Student: The target is cysteine dioxygenase from Pseudomonadota: MTIIEQRDQAVTETVGRVRLIEQQHGVNYDALGKIRDELIDLTRNKEMFPRSSFPITEDGGSAVYRISEDSDHRYALYASVGAVGKSVPPHNHTTWAVIVGVYGDELNRFYQRTDDASTEGYAELEETGSSVVHHGNGVVFLPDDIHAISTDDSEPTVHLHMYGLALDYLHERLVFDQAGKTVKTMSIRTDIQTPVA

The starting minibinder is: MSETLTNLYLYAYHFPPEERKKFEEKVEKEKKRVEETGEPPIPFEEFLEEFFKEHPEIYEKHKKKLERYEKLGFTMEELAMHLGII

The predicted pose of the binder on its target:
């Protein structure tokens, strides 16, 4: 069995267990911790997720690859490739999310909203913590949890992200900016690619 | 705050931290000018062109990304939201 066939089988089995976890336990931090542990186990063999399957863009930028998605668009698994120096603004997912590392470190900063959400386009955030995600650990997010990611490695990162619902169906995610104290609804993501092999 | 200024703050995330800080400082200056004068902000594309003229070294690092997005047909304001957020 080729490494790609091993990956496909392992992903199928892992997603099957993730479905059962959500069905049996619902969406809460304990259940998401179990899902994170499944993804950590999936990525124990880094050779199933080689950098060559998930290249950076032609101009050296970050990229997203769809590994798996159920027919109803749930339990979507992505490889997120972070270019050197990548930084994204604070945002939520409107579904649950779990991130685990494969190659390289990504700093995850966590936030909570401190304004009363009464002024359109205005938000204030407080950083509540951070975690460096690397091979062997991960982070979990409830639908409204807010985080930002940055990288400062000398090479691109490869991390796996699983969502309760696929990215291109998340029409109401919020993106924030601390410097400007702004919030707006994110545009739907359309540049999701297929692994090279 | 105007849509232009909101999009400029978000566009800053296309830059690494040291360059982002410089970009955010320019956006903050423009925000203050708009607040003091009541005039609209300068257009997004003009703001970006001025920033790159002030920082040609940053432009050189960024221009391949601009060329790629131009081929895709995005306006500069649409690119503000195209941050690689996942």
């Amino acid at each position: 069995m080729t490494i790609i066939e091993q990956r496909d089988q392992a992903v199928t089995e892992t997603v099957g267990r993730v479905r059962l976890i959500e069905q049996q336990h619902g969406v809460n931090y304990d259940a998401l911790g179990k899902i994170r542990d499944e993804l950590i186990d999936l990525t124990r063999n880094k050779e199933m997720f080689p950098r060559s399957s998930f290249p950076i863009t032609e101009d050296g930028g970050s990229a997203v690859y769809r590994i798996s998605e159920d027919s109803d668009h749930r339990y979507a698994l992505y490889a997120s490739v972070g270019a050197v120096g990548k930084s994204v603004p604070p945002h939520n997912h409107t579904t649950w999310a779990v991130i685990v590392g494969v190659y390289g470190d990504e700093l995850n900063r966590f936030y909570q909203r401190t304004d009363d959400a009464s002024t359109e386009g205005y938000a204030e955030l407080e950083e509540t913590g951070s975690s460096v995600v690397h091979h062997g650990n991960g982070v979990v997010f409830l639908p409204d949890d807010i985080h930002a990611i940055s990288t400062d490695d000398s090479e691109p990162t490869v991390h796996l992200h699983m969502y309760g619902l696929a990215l291109d169906y998340l029409h109401e995610r919020l993106v924030f900016d601390q410097a400007g104290k702004t919030v707006k609804t994110m545009s739907i993501r359309t540049d999701i690619q297929t692994p090279v092999a | 705050m105007s849509e232009t200024l909101t999009n400029l703050y978000l566009y800053a995330y296309h830059f690494p931290p040291e360059e982002r800080k410089k970009f955010e400082e320019k956006v903050e200056k423009e925000k203050k000018r708009v607040e003091e004068t009541g005039e609209p902000p300068i257009p997004f594309e003009e703001f970006l062109e001025e920033f790159f003229k002030e920082h040609p070294e940053i432009y050189e690092k960024h221009k391949k990304k601009l060329e790629r997005y131009e081929k895709l047909g995005f306006t500069m304001e649409e690119l503000a939201m195209h941050l690689g957020i996942i």

All structures and outcomes discussed here are computed predictions, not measurements.

Should R20L in the binder be avoided?

Tutor: Yes, predicted binding drops sharply. Binder Arg20 hydrogen-bonds to target Ser87, which a leucine side chain cannot do. That loss may contribute, but the variant has no reliable modelled placement, so its contacts are unknown.

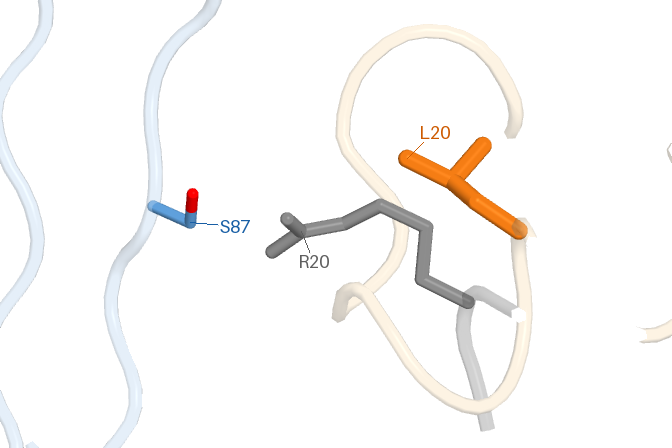
R20L laid onto the earlier pose near target Ser87, with the old side chain gray, the new one orange and the target blue. These views use one predicted model apiece and draw its polar contacts as dashes; the text goes by what most predictions agree on, which may be fewer bonds.

Student: I'd welcome your opinion on whether I85V+I86Y pushes affinity up or down.

Tutor: Neither direction, the predictions suggest. At the binder's tail, Ile85 rests against target Val88, Pro89, His91 and Met186, while binder Ile86 nestles among target Val64, Tyr78, Ser80, His161, Tyr163 and Leu167. Val85 keeps only target Val88, and Tyr86 only target Leu167. New contacts elsewhere, including a salt bridge from binder Arg68 to target Asp191, may compensate. The starting design remains the baseline.

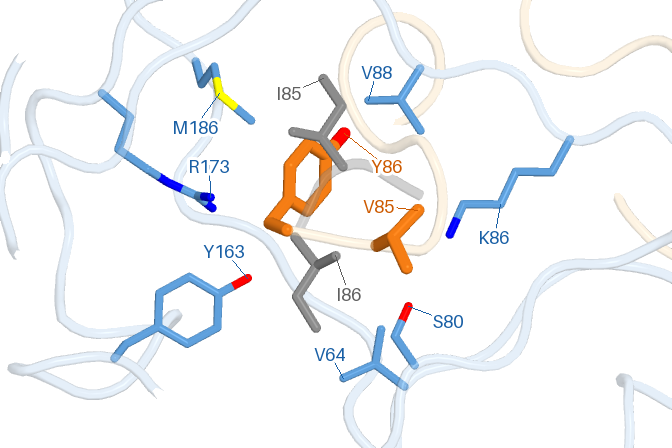
I85V+I86Y among target residues including Val64, Val88, Tyr163 and Met186.

Student: What does I85R do to the strength of the complex?

Tutor: It is predicted to weaken it. The binder shifts, and its Arg85 lies against target Ser62, Lys86 and Val88, losing isoleucine's other packing and its backbone hydrogen bond to target Arg189. A long, charged side chain probably suits that largely nonpolar patch poorly.

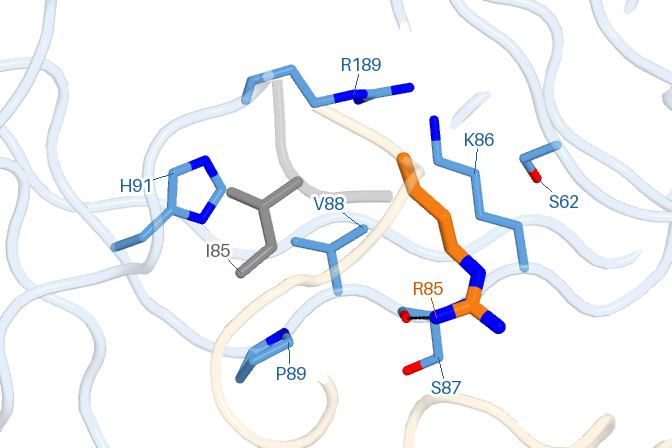
I85R with target Ser62, Lys86, Val88, Pro89, His91 and Arg189.

Student: Should M81E be avoided?

Tutor: No, it boosts predicted binding. Met81, in the binder's fifth helix, leans on target Val175, Lys184 and Met186. Glutamate instead forms a salt bridge with that lysine and hydrogen-bonds to the side chain and backbone of target Ser187. These polar partners plausibly repay the lost packing. M81E joins the baseline.

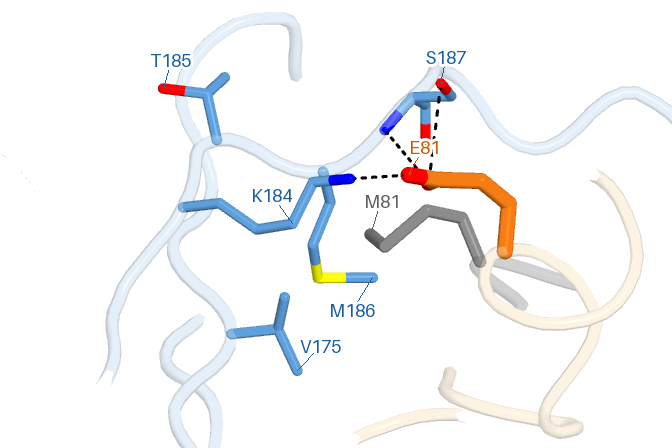
M81E with target Val175, Lys184, Met186 and Ser187.

Student: Does Y13D+I85L push affinity up or down?

Tutor: Far down, as modelled. Tyr13, in the binder's first helix, covers target Ser87, Val88 and Pro89 and hydrogen-bonds to target Asp177; the small, charged aspartate manages only a hydrogen bond to that serine. Binder Leu85 retains only target Met186, and the binder shifts. Both positions lose packing, so neither takes the blame alone.

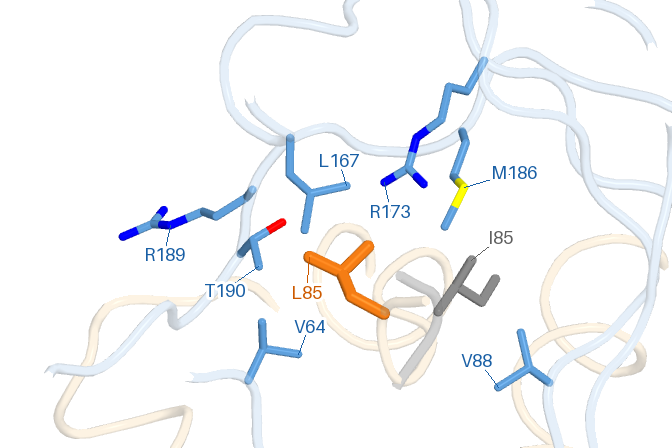
I85L with target residues including Val88, Met186 and Arg189.

Student: What does E70K do to the strength of the complex?

Tutor: It strengthens it in the prediction. Position 70, in the binder's fourth helix, has no lasting target contact with either side chain. A backbone hydrogen bond appears between binder Gly84 and target Lys86, but the contacts don't explain how reversing the charge helps. E70K is carried forward.

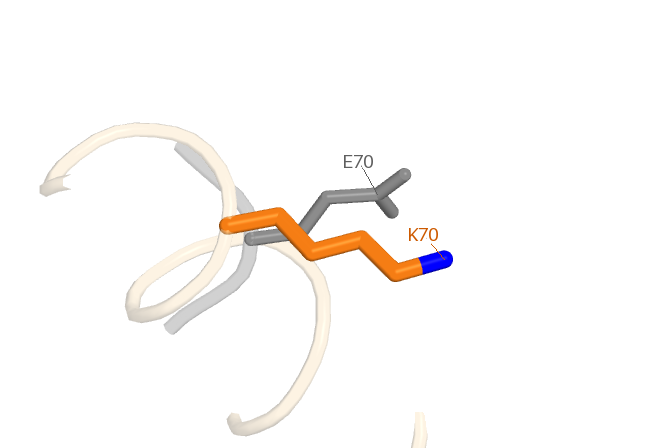
E70K, with no target residue near enough to draw.

Student: Should E78G+H82F be avoided?

Tutor: No, computed binding improves. Neither fifth-helix position holds a stable target contact in the baseline or the variant. Elsewhere, binder Tyr13 gains a backbone hydrogen bond to target Ser87 and packing against target Pro90 and Asp177, while binder Asn7 and Leu10 release target Lys184. The benefit may be indirect, and it can't be assigned to either substitution. Both enter the baseline.

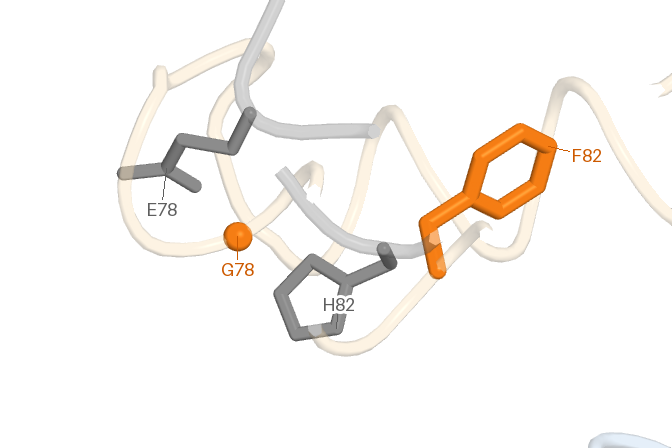
E78G+H82F, with the old binder laid onto the new pose and no target residue near enough to draw.

Student: Would you expect K31R to move affinity up or down?

Tutor: Neither, by the prediction. Lys31, in the binder's second helix, only grazes target Gly180, and arginine keeps the charge without finding a regular partner. The baseline stays.

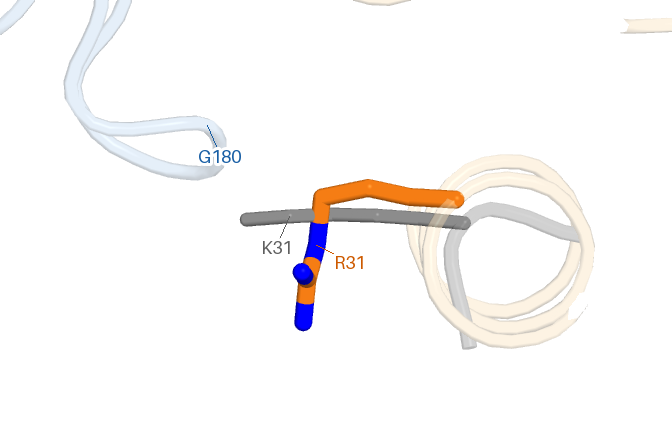
K31R near target Gly180.

Student: What does I85V+I86R do to the complex?

Tutor: It greatly weakens predicted binding. Binder Val85 again keeps only target Val88. Binder Arg86 keeps only target Val64, losing the backbone hydrogen bonds now made to target Tyr163 and Arg173. Since the valine is tolerated alongside Tyr86, I suspect the charge in a largely nonpolar pocket, although the baselines differ.

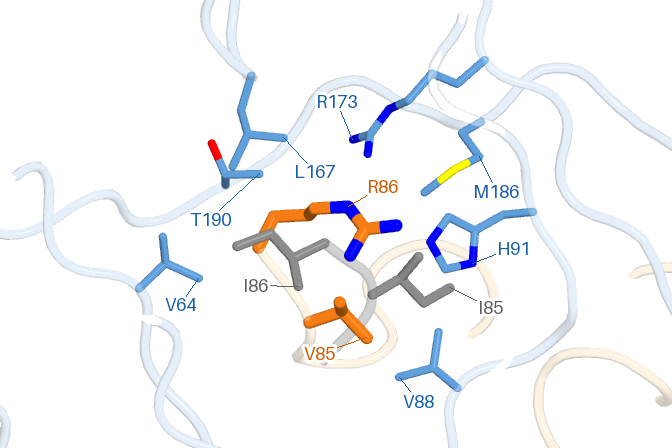
I85V+I86R with target Val64, Val88, His91, Leu167 and Arg173.

Student: Should R20K+E81W be avoided?

Tutor: Yes, modelled binding falls steeply. Binder Lys20 loses arginine's hydrogen bond to target Ser87. In this baseline, binder Glu81 has left its earlier partners and sits against target Asp191, as does the bulky tryptophan. Either substitution, or both, could be responsible.

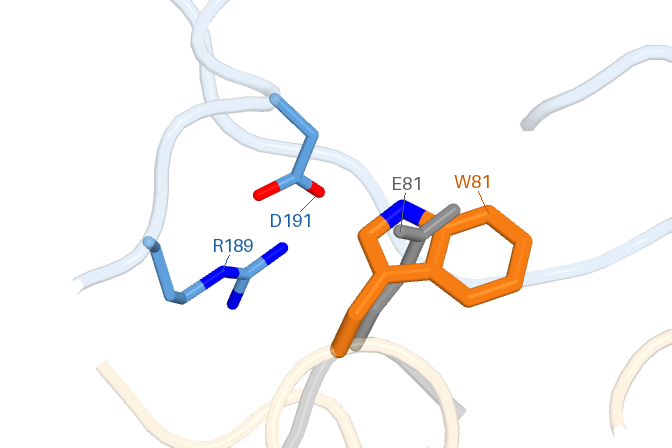
E81W with target Arg189 and Asp191.

Student: I'd welcome your view on whether K71T raises or lowers affinity.

Tutor: It lowers predicted affinity. Lys71, in the binder's fourth helix, just brushes target Asp59, and threonine has no consistent contact. Losing a positive charge near that acid may matter, though binder Arg68 gains a salt bridge to it, so the explanation is tentative.

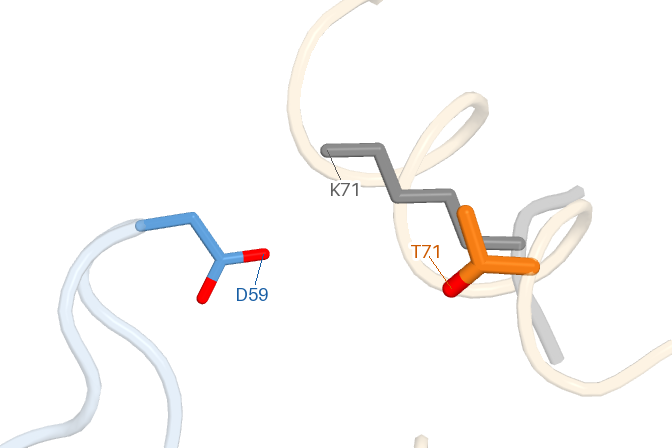
K71T near target Asp59.

Student: What does E81Y do to the strength of the complex?

Tutor: It is expected to weaken it greatly. Binder Tyr81 still lies against target Asp191, and removing the like-charge pairing might seem helpful. However, binder Tyr13 loses target Val88, and binder Ile86 loses target Ser80. Both variants with an aromatic at 81 fare badly, so perhaps a bulky ring disturbs the wider fit.

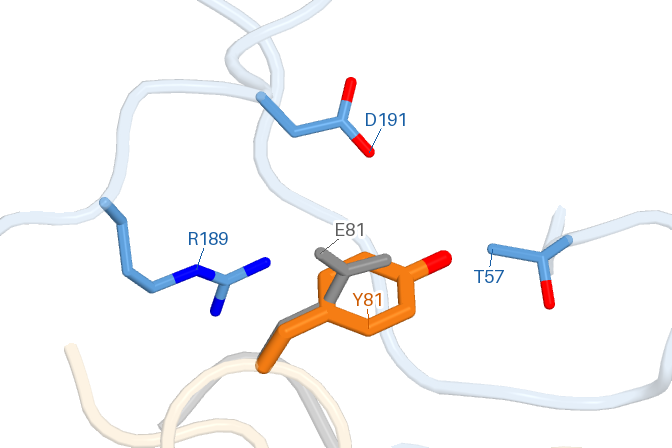
E81Y with target Thr57, Arg189 and Asp191.

Student: Should Y13F+E49D be avoided?

Tutor: Yes, predicted binding drops. Binder Phe13 keeps most of the ring's packing but, lacking the hydroxyl, loses the hydrogen bond to target Gln178's backbone, along with contact with target Val88. Position 49, in the binder's third helix, has no persistent contact either way. That makes Y13F the likelier cause, without isolating it.

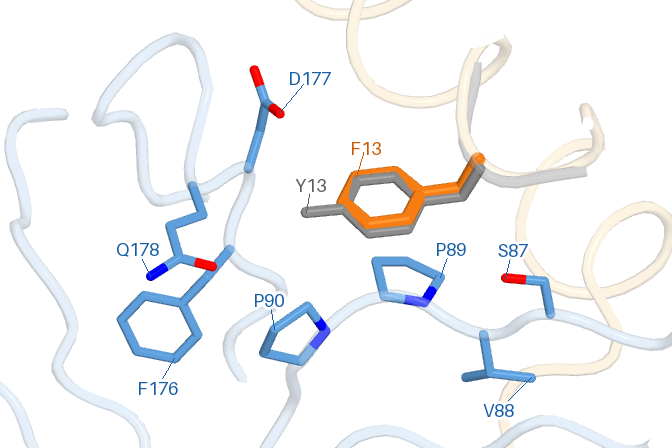
Y13F with target Ser87, Val88, Pro89, Pro90, Asp177 and Gln178.

Student: Does G84L push affinity up or down?

Tutor: Sharply down, as computed. Gly84, in the binder's tail, only skims the target. Leucine presses against target Ser62, Ala63 and Val64, while binder Tyr13 loses its hydrogen bonds to target Ser87 and Gln178. The tail probably needs glycine's small size or flexibility.

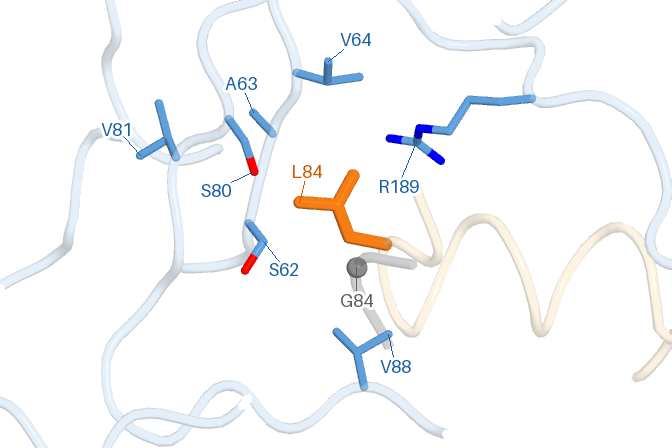
G84L with target residues including Ser62, Ala63 and Val64.

Student: What does Y13R+L83D do to the strength of the complex?

Tutor: It weakens it severely in the prediction. Binder Arg13 still reaches target Ser87 and Pro89 but loses Val88, Pro90, Asp177 and Gln178. Binder Asp83 trades leucine's packing against target Pro89 for a hydrogen bond to target Ser62's backbone, and the binder shifts. Together, the charged replacements probably cover this nonpolar stretch poorly.

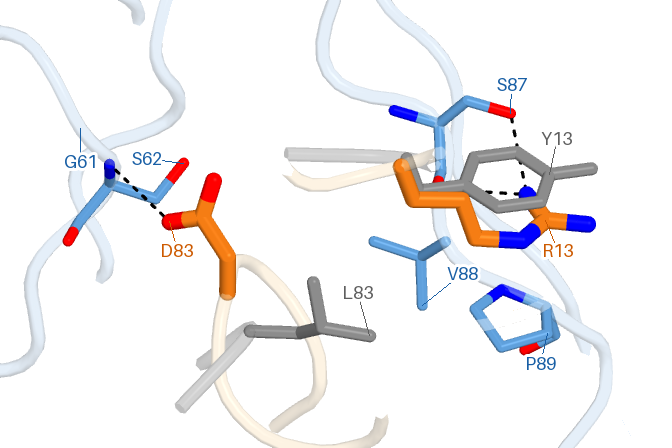
Y13R+L83D, with the old binder laid onto the new pose, near target Ser62, Ser87, Val88 and Pro89.

Student: Should L10W be avoided?

Tutor: Yes, predicted binding drops greatly. Leu10, in the binder's first helix, touches target Pro89 and Val175. Tryptophan adds target Phe176, Asp177 and Lys184, but binder Met1 leaves target Gly180 and Thr182, and binder Tyr13 loses its backbone bond to target Ser87. The larger ring seems to gain contacts at its neighbours' expense.

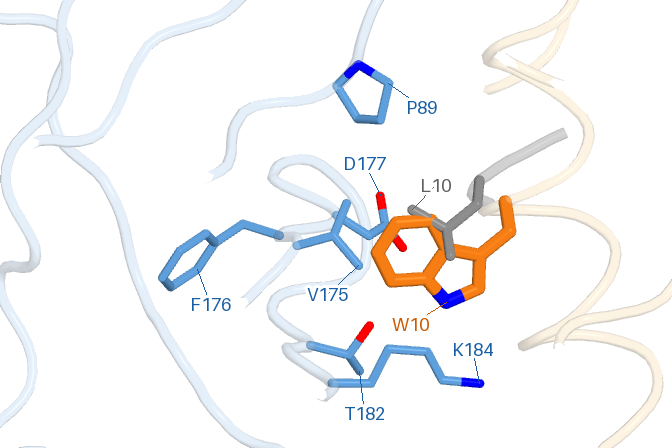
L10W with target Pro89, Val175, Phe176, Asp177 and Lys184.

Student: Which design comes out best overall?

Tutor: The one carrying E70K+E78G+M81E+H82F. It is predicted to bind far better than the start, with a confidently modelled interface. Its sequence is: MSETLTNLYLYAYHFPPEERKKFEEKVEKEKKRVEETGEPPIPFEEFLEEFFKEHPEIYEKHKKKLERYKKLGFTMEGLAEFLGII

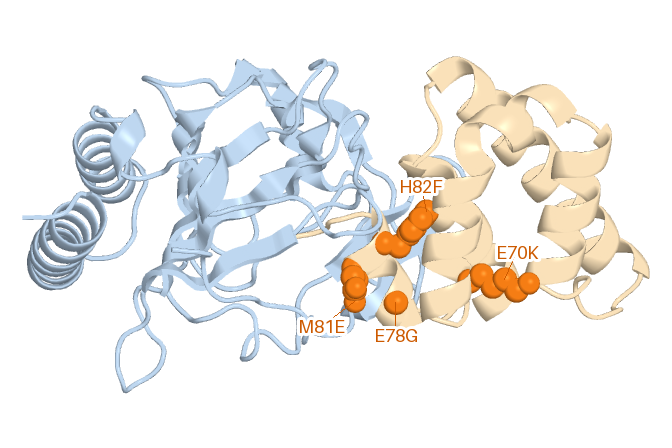
The final complex, with the target pale blue, the binder pale orange and the changed side chains as orange spheres.

Student: What does this target want from a binder?

Tutor: The predictions favor nonpolar cover for target Val88, Pro89 and Pro90, shared among binder Leu10, Tyr13, Leu83 and Ile85. Tyrosine at 13 supplies both a ring and a hydroxyl, and binder Arg20 adds a hydrogen bond to target Ser87. In the tail, they favor a tiny Gly84 and an uncharged residue at 86, where isoleucine fills the pocket around target Val64, Tyr163 and Leu167.

At binder position 81, glutamate fares better than methionine or aromatics, even though it ends up beside target Asp191. Binder Lys70, Lys71 and the Gly78 and Phe82 pair are also favored, for reasons the contacts leave unclear.

The predictions argue against extra bulk at binder positions 10, 81 and 84, and against charge at 85. Charge at 13, 83 and 86 also looks unfavorable, though that evidence comes only from paired substitutions.